The target is a Rieske domain-containing protein from Alphaproteobacteria.

Target sequence: MAWHAVAKAEDVAEGTVRAASAAGIMLALYRIDGAFYATSDVCTHAFALLSDGYLDGDCIECPIHQALFHVPTGEVRSEPASVPLKTYPIRLEGDTLMVEIAED

Starting nanobody, numbered sequentially rather than by an antibody scheme: QVQLQESGGGLVQAGGSLRLSCAGSGRSISDFMGAWFRQAPGKEREFVSSISADGRDLVYRDSVKGRFTIARDNAANAVYLQMNSLKPEDTAVYYCAAHDLRIGKMYWGQGTQVTVSS

Computed backbone of the complex, before any changes:
């Protein structure tokens, strides 16, 4: 497990989602009610980027088939998805967001 | 781990067809989503098509719908892209990708050049 710098906190605005990457993983970064979260950026139903989707409260909607996921936990909230999103620990060090990813 | 090798690229006239192949090795990719991306000079890599592990959910970029068909053969550990009615704007390096949903890992091939002449 290793921590990777993925973005500046100021670049992830409240109520938004932003694409990032680290260690071969496509990541989505979120700021929701002042807290930061990280999930896989790839919808579990199809190759669609959640960072291109629609954040509504603490749920992210996939832009192609409208699969809905709970961002803090990765839980599926609607069809057609049936597999939860992978979530990643995230923390703020100074002004930089750090995400913990398993080493391969 | 997983290695992906594309083949089938080349030079073709507009209106022609090509079939791209992506062979997986090192381990099976039958449980992974398969995908094709492409990158034209001076542009960002863009999504082309994807196929679920069981082959039932197919997604296409709008500009290729009706012309391209993604397929997989899990016994051959392979993903394919049939490209018909090719246009000059389809010219790009095409990359195979496989996504292991369990660990969030994306594996990429080295790319194969497709050039469509007018």
């Amino acid at each position: 497990m290793a921590w990777h710098a993925v973005a500046k906190a100021e670049d992830v605005a409240e109520g938004t989602v932003r694409a990032a990457s680290a260690a071969g993983i496509m990541l989505a970064l979120y700021r929701i009610d002042g807290a930061f979260y990280a999930t896989s950026d790839v919808c579990t139903h199809a190759f669609a980027l959640l960072s291109d989707g629609y954040l509504d409260g603490d749920c992210i909607e996939c832009p192609i088939h409208q699969a809905l996921f709970h961002v803090p936990t990765g839980e599926v909230r609607s069809e057609p998805a049936s597999v939860p999103l992978k979530t990643y620990p995230i923390r703020l060090e100074g002004d930089t967001l750090m995400v913990e990813i398993a080493e391969d | 781990q997983v290695q992906l090798q594309e083949s089938g690229g080349g030079l073709v006239q507009a209106g022609g067809s090509l079939r791209l192949s992506c062979a997986g090795s090192g381990r099976s990719i039958s449980d992974f989503m398969g995908a094709w991306f492409r990158q034209a000079p001076g542009k960002e890599r863009e999504f082309v098509s994807s196929i679920s592990a069981d082959g039932r959910d197919l997604v296409y970029r709008d500009s290729v719908k009706g012309r391209f068909t993604i397929a997989r053969d899990n016994a051959a550990n392979a993903v394919y892209l049939q490209m018909n009615s090719l246009k000059p704007e389809d010219t790009a390096v095409y990359y195979c990708a496989a996504h292991d949903l369990r660990i969030g890992k994306m594996y990429w091939g080295q790319g194969t050049q497709v050039t469509v002449s007018s």

All structures and binding outcomes here are predictions from computer models of the binder with its target, not measurements.

## Mutant 1

Problem: How does the binder edit M33S, in CDR1, compare with the starting design?

Solution: It ranks worse. Neither design has a reliable binding pose, so contacts cannot explain the cost of swapping methionine for small, polar serine.

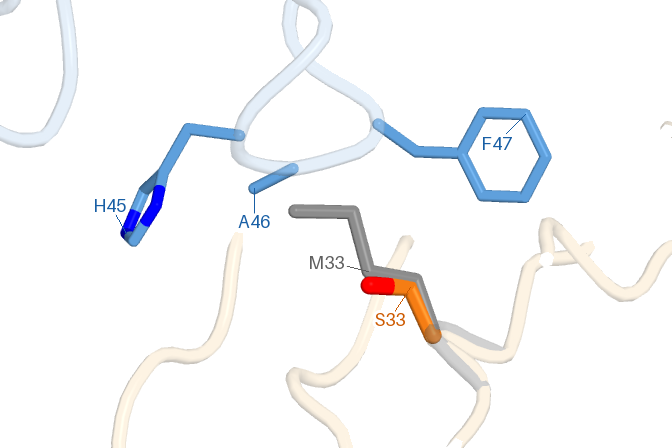
M33S near target H45, A46 and F47, with the old side chain gray, the new orange and the target blue. Here and below, any dashes link polar atoms that lie close in one sampled model; some don't hold up in repeat predictions, and the text doesn't count them.

## Mutant 2

Problem: What does reversing a CDR3 charge with K105D do to the starting design?

Solution: Computed binding goes down. The binder's placement remains uncertain, so no target partner can be blamed.

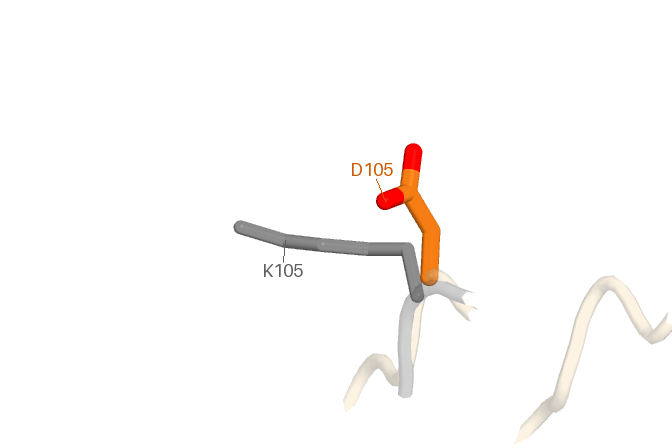
K105D, with no target residue close enough to draw.

## Mutant 3

Problem: How does the starting design respond to I103L in CDR3?

Solution: It ranks about the same and is not kept. The two side chains are similarly sized and hydrophobic, and neither yields a trustworthy pose.

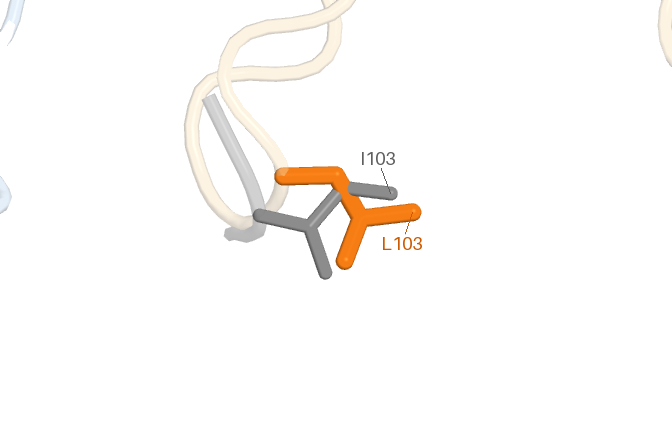
I103L, with no target residue near enough to show.

## Mutant 4

Problem: What happens with A35R/D57E, in CDR1 and CDR2?

Solution: The pair is predicted to impair binding. Both edits lengthen side chains, but the pose is still unresolved and their effects cannot be separated. The starting design stays.

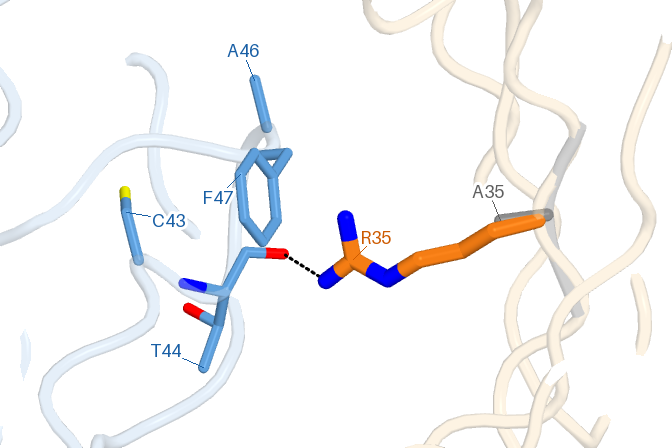
A35R near target C43, T44, A46 and F47.

## Mutant 5

Problem: How does the starting design fare with K105R/M106T in CDR3?

Solution: It ranks far better and becomes the best design so far. A credible pose emerges, with R105 against target G24 and I25. T106 touches target M26 and forms a backbone-to-backbone hydrogen bond with G24. Threonine's branched side chain favors an extended backbone, which may suit this pairing, though the edits share the credit.

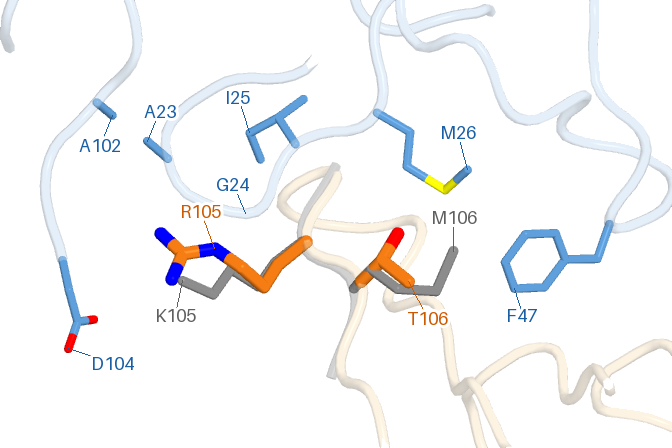
K105R/M106T beside target G24, I25, M26 and D104.

## Mutant 6

Problem: What follows from adding A35T/L101I/G104A/T106S?

Solution: Computed binding falls sharply, and the pose becomes unreliable. Before these edits, binder A35 lies against target F47, L101 against T44 and T106 against M26, while G104 only grazes the surface. Several small shape changes may have disturbed the fit together.

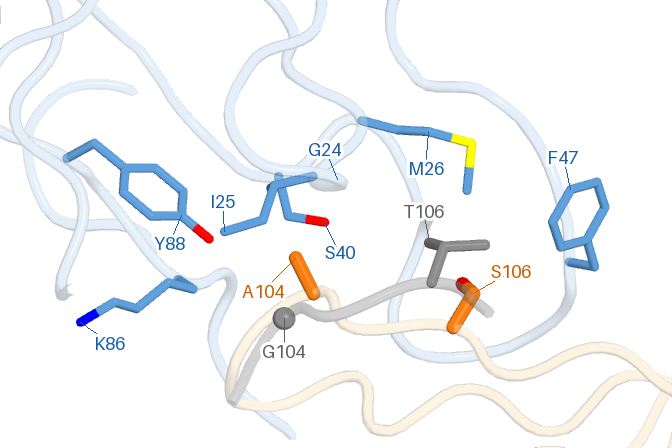
G104A/T106S near target G24, M26, K86 and Y88.

## Mutant 7

Problem: What does G104W, in CDR3, do to the best design so far?

Solution: It is predicted to improve binding and is carried forward. Glycine only brushes target G24, I25, K86 and Y88, whereas tryptophan rests on T44 and K86. Its broad ring probably fills vacant space and suits lysine's hydrocarbon stem. Binder F47 also gains contact with target I64, although binder S50 loses its hydrogen bond to the target F47 backbone.

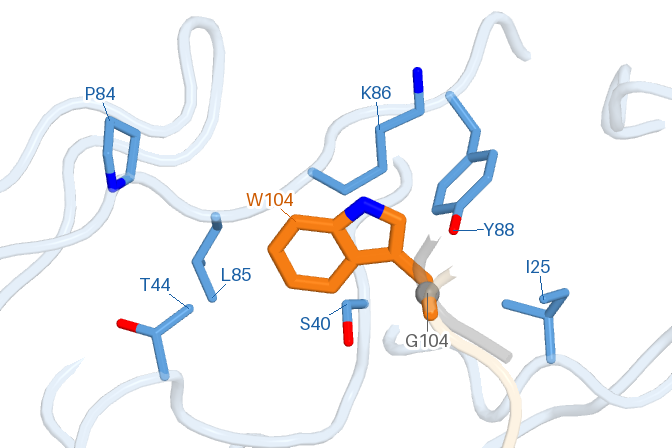
G104W near target T44, K86 and Y88.

## Mutant 8

Problem: How does T106N compare with the best design so far?

Solution: It ranks worse. Asparagine keeps the backbone bond to target G24 and the contact with M26, but no longer touches target F47. Binder R105 loses a salt bridge with target D104, while S50 regains its hydrogen bond. A polar amide probably suits this hydrophobic patch less than threonine, with its methyl group.

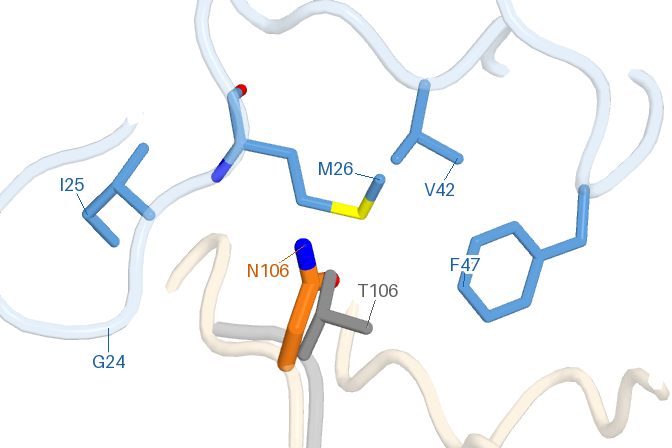
T106N beside target G24, M26 and F47.

## Mutant 9

Problem: What is the effect of the binder edit W104L?

Solution: Computed binding drops, so W104 stays. Leucine retains target K86 but loses T44. Binder F47 parts from target F47 and I64, and T106 from target F47. The smaller side chain appears to support less packing here, even though S50's hydrogen bond returns.

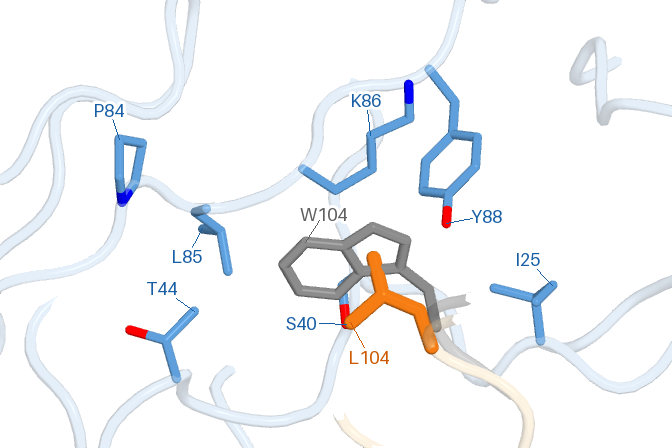
W104L near target T44 and K86.

## Mutant 10

Problem: What does S50Y, in CDR2, do to the best design so far?

Solution: The mutant ranks worse. Serine touches target F47; tyrosine adds A46, and binder M33 reaches target H45. However, the F47 side chains of binder and target lose contact, suggesting that the added ring displaces useful packing.

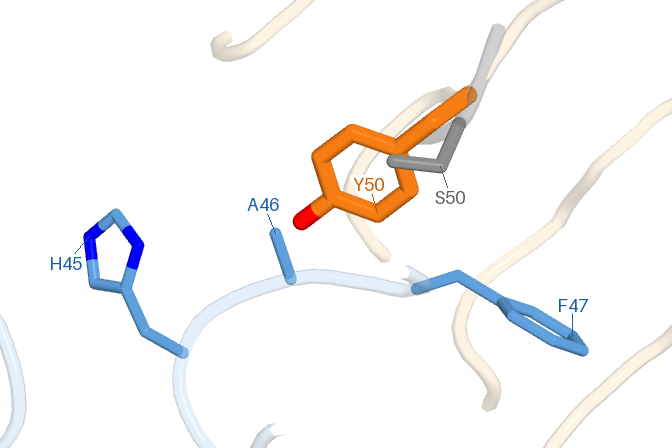
S50Y beside target H45, A46 and F47.

## Mutant 11

Problem: What happens when T106M restores the original residue?

Solution: It ranks far worse. The pose in which T106 bonds to target G24 and touches M26 and F47 is no longer reliable. Since R105 remains, this isolates threonine's importance: long, flexible methionine seems a poor fit so close to the target backbone.

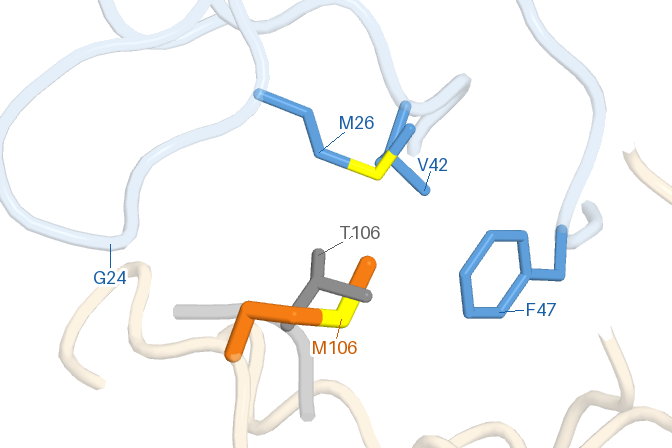
T106M near target G24, M26 and F47.

## Mutant 12

Problem: How does the best design so far respond to M33Y?

Solution: The edit is predicted to impair binding. Tyrosine keeps methionine's contacts with target A46 and F47 and adds a hydrogen bond to the T44 backbone, while binder S50 regains its own. These gains do not explain the decline.

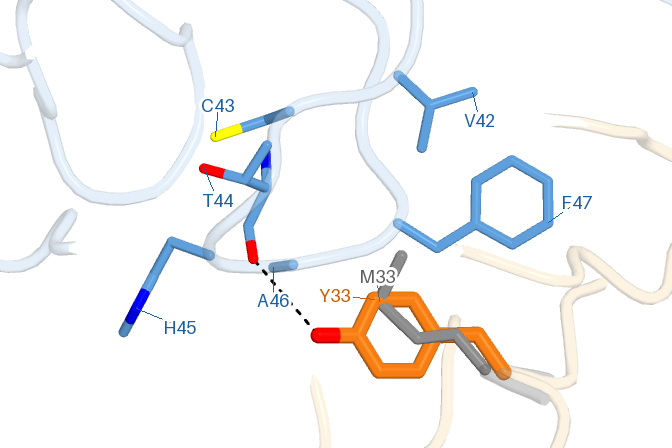
M33Y near target T44, A46 and F47.

## Mutant 13

Problem: What comes of G34L in CDR1?

Solution: Computed binding goes up, making this the best design so far. Both residues only skim target F47, so contacts offer no explanation. This position usually points into a nanobody's core, where leucine may steady the fold beneath the interface.

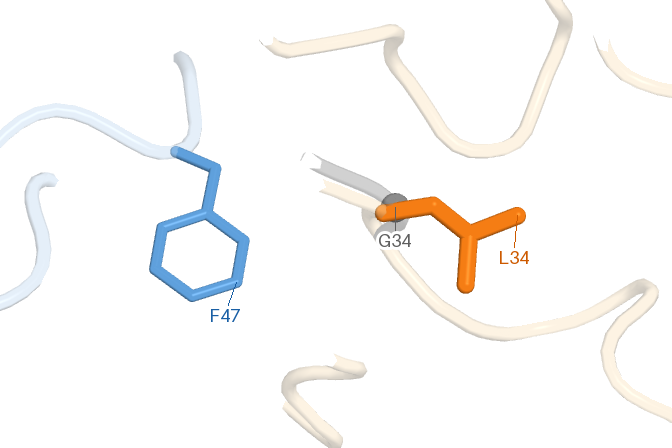
G34L near target F47.

## Mutant 14

Problem: How does V59I/H99V/R105Y/T106Y, spanning CDR2 and CDR3, fare?

Solution: It ranks far worse and has no dependable pose. The edits replace binder V59 against target I64, H99 against V42 and F47, R105 near D104, and T106 against M26. Bulk at 106 is a plausible cause, given T106M, but is not isolated.

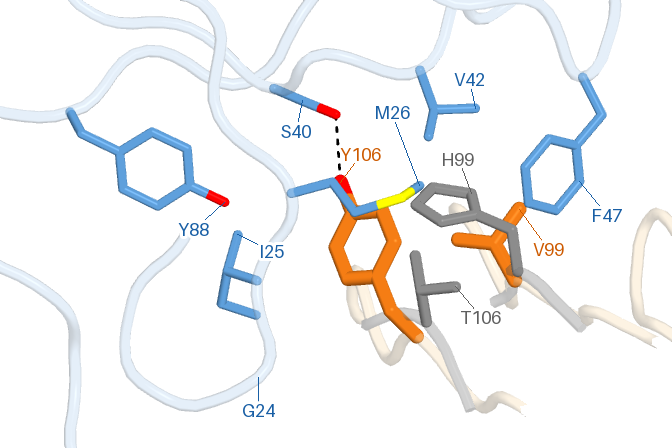
H99V/T106Y near target G24, M26, V42 and F47.

## Mutant 15

Problem: What does L34I/S50L/D57L/H99W do to the best design so far?

Solution: Computed binding goes down steeply, and the placement becomes uncertain. Binder L34 and D57 have little target contact to lose, but S50 and H99 both touch target F47, with S50 bonding to its backbone. Enlarging both may crowd that residue.

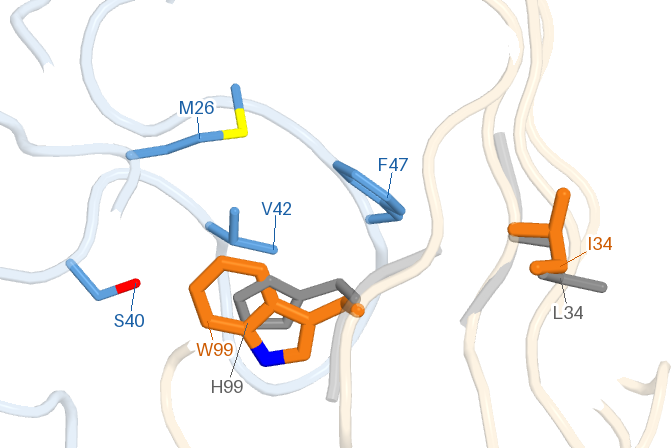
L34I/H99W near target M26, V42 and F47.

## Mutant 16

Problem: How do the aromatic edits L34Y/S50W/A98Y/R105Y rank together?

Solution: They rank worse. W50 spreads across target A46, F47 and H65, and Y105 lies on G24 and I25, while Y34 and Y98 hardly meet the target. Binder D57 gains a hydrogen bond to target H65, and W104 reaches S40 and L85. Yet the backbone bonds from binder T106 to target G24 and from S50 to target F47 disappear, perhaps outweighing the extra packing.

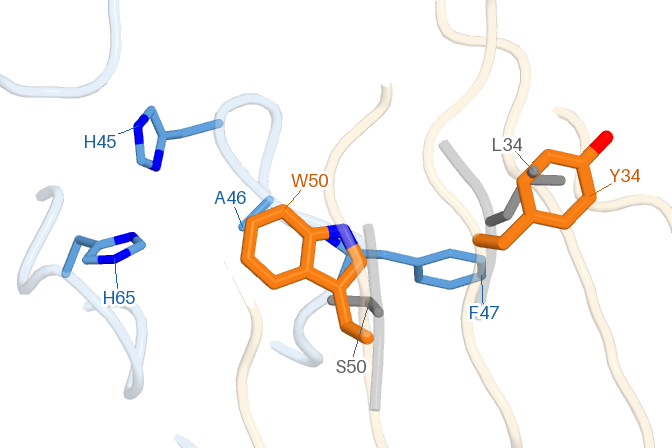
L34Y/S50W near target A46, F47 and H65.

## Mutant 17

Problem: What is the outcome of L34I/S50F/D57I/H99R?

Solution: The set is predicted to impair binding severely, leaving no convincing pose. Phenylalanine lacks S50's hydroxyl, and arginine brings length and charge to H99's hydrophobic partners, target V42 and F47. Either could matter, as could the other edits.

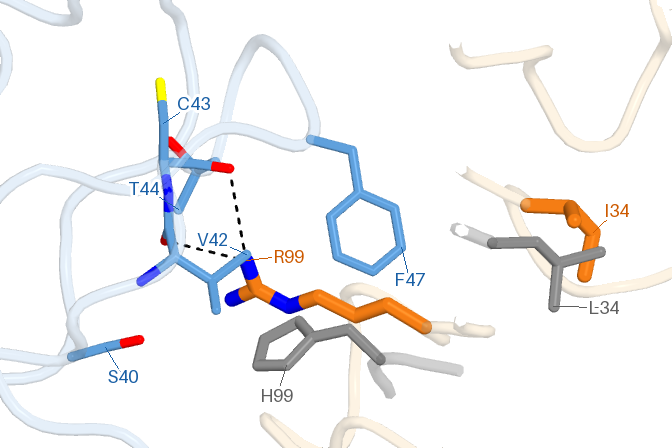
L34I/H99R near target V42, T44 and F47.

## Mutant 18

Problem: How does M33A/D57T/I103T/W104L compare with the best design so far?

Solution: It ranks better, and all four edits are kept. Binder A33 retains target F47 but gives up A46, T57 grazes A46 and H65 instead of H45, and T103 still only brushes I25. L104 keeps target K86, though both it and L101 lose T44. Binder R105 gains a hydrogen bond to the target A23 backbone. Smaller side chains may let the binder settle differently; since W104L alone ranks worse, the gain belongs to the combination.

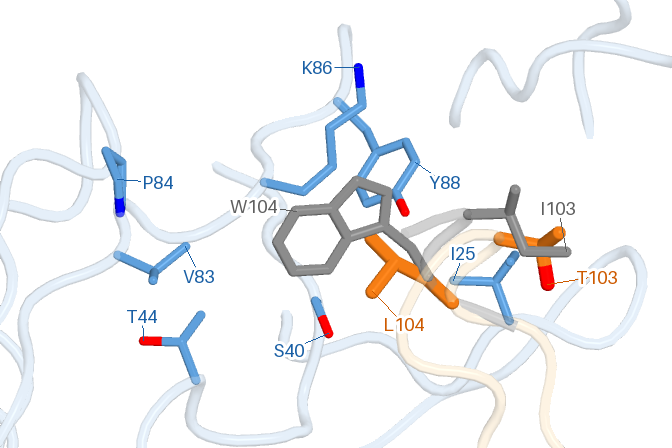
I103T/W104L near target I25, T44 and K86.

## Mutant 19

Problem: What happens on adding A33N/S50G/V59L/L104I?

Solution: The mutant ranks far worse. Binder N33 hardly reaches target F47, and G50 loses serine's packing and hydrogen bond there. L59 trades target I64 for A46 and H65, I104 trades K86 for I25, and binder F37 leaves M26. New contacts from binder F47 to target I64 and from T106 to target F47 apparently cannot compensate.

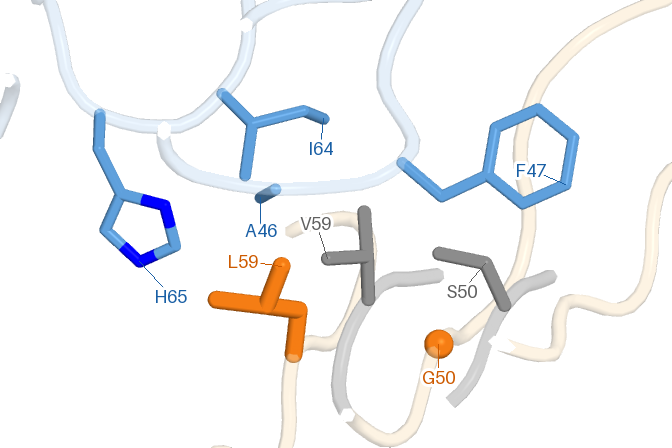
S50G/V59L near target A46, F47, I64 and H65.

## What the predictions favor

The overall best is mutant 18, carrying M33A/G34L/D57T/I103T/G104L/K105R/M106T. It ranks far better than the start and has a confidently modeled interface.

Final sequence: QVQLQESGGGLVQAGGSLRLSCAGSGRSISDFALAWFRQAPGKEREFVSSISADGRTLVYRDSVKGRFTIARDNAANAVYLQMNSLKPEDTAVYYCAAHDLRTLRTYWGQGTQVTVSS

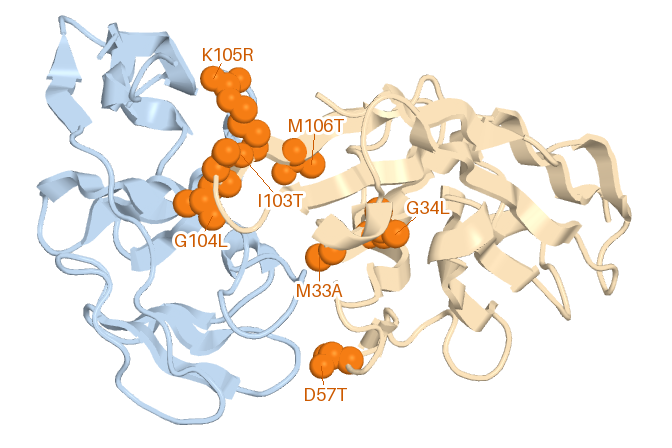
The final complex, with the target pale blue, the binder pale orange and side chains that differ from the start as orange spheres.

The predictions favor a close fit around target F47, supplied by small binder residues A33, A35, S50 and A97 together with F37 and H99. The framework's aromatic F37 and W108 cover target M26, and hydrophobic V59 meets target I64.

In CDR3, they favor compact threonine at 106, pairing backbones with target G24, and arginine at 105, reaching the target A23 backbone and acidic D104. Binder position 104 suits a hydrophobic side chain against target K86: tryptophan ranks above leucine as a single change, although leucine serves in the final combination. Leucine at 34 helps, probably indirectly.

The predictions discourage methionine or asparagine at 106, serine or tyrosine at 33, and tyrosine at 50. Every mutant replacing S50 or H99 ranks worse, though H99 never changes alone. Above all, avoid adding bulk around target F47 merely to gain contacts.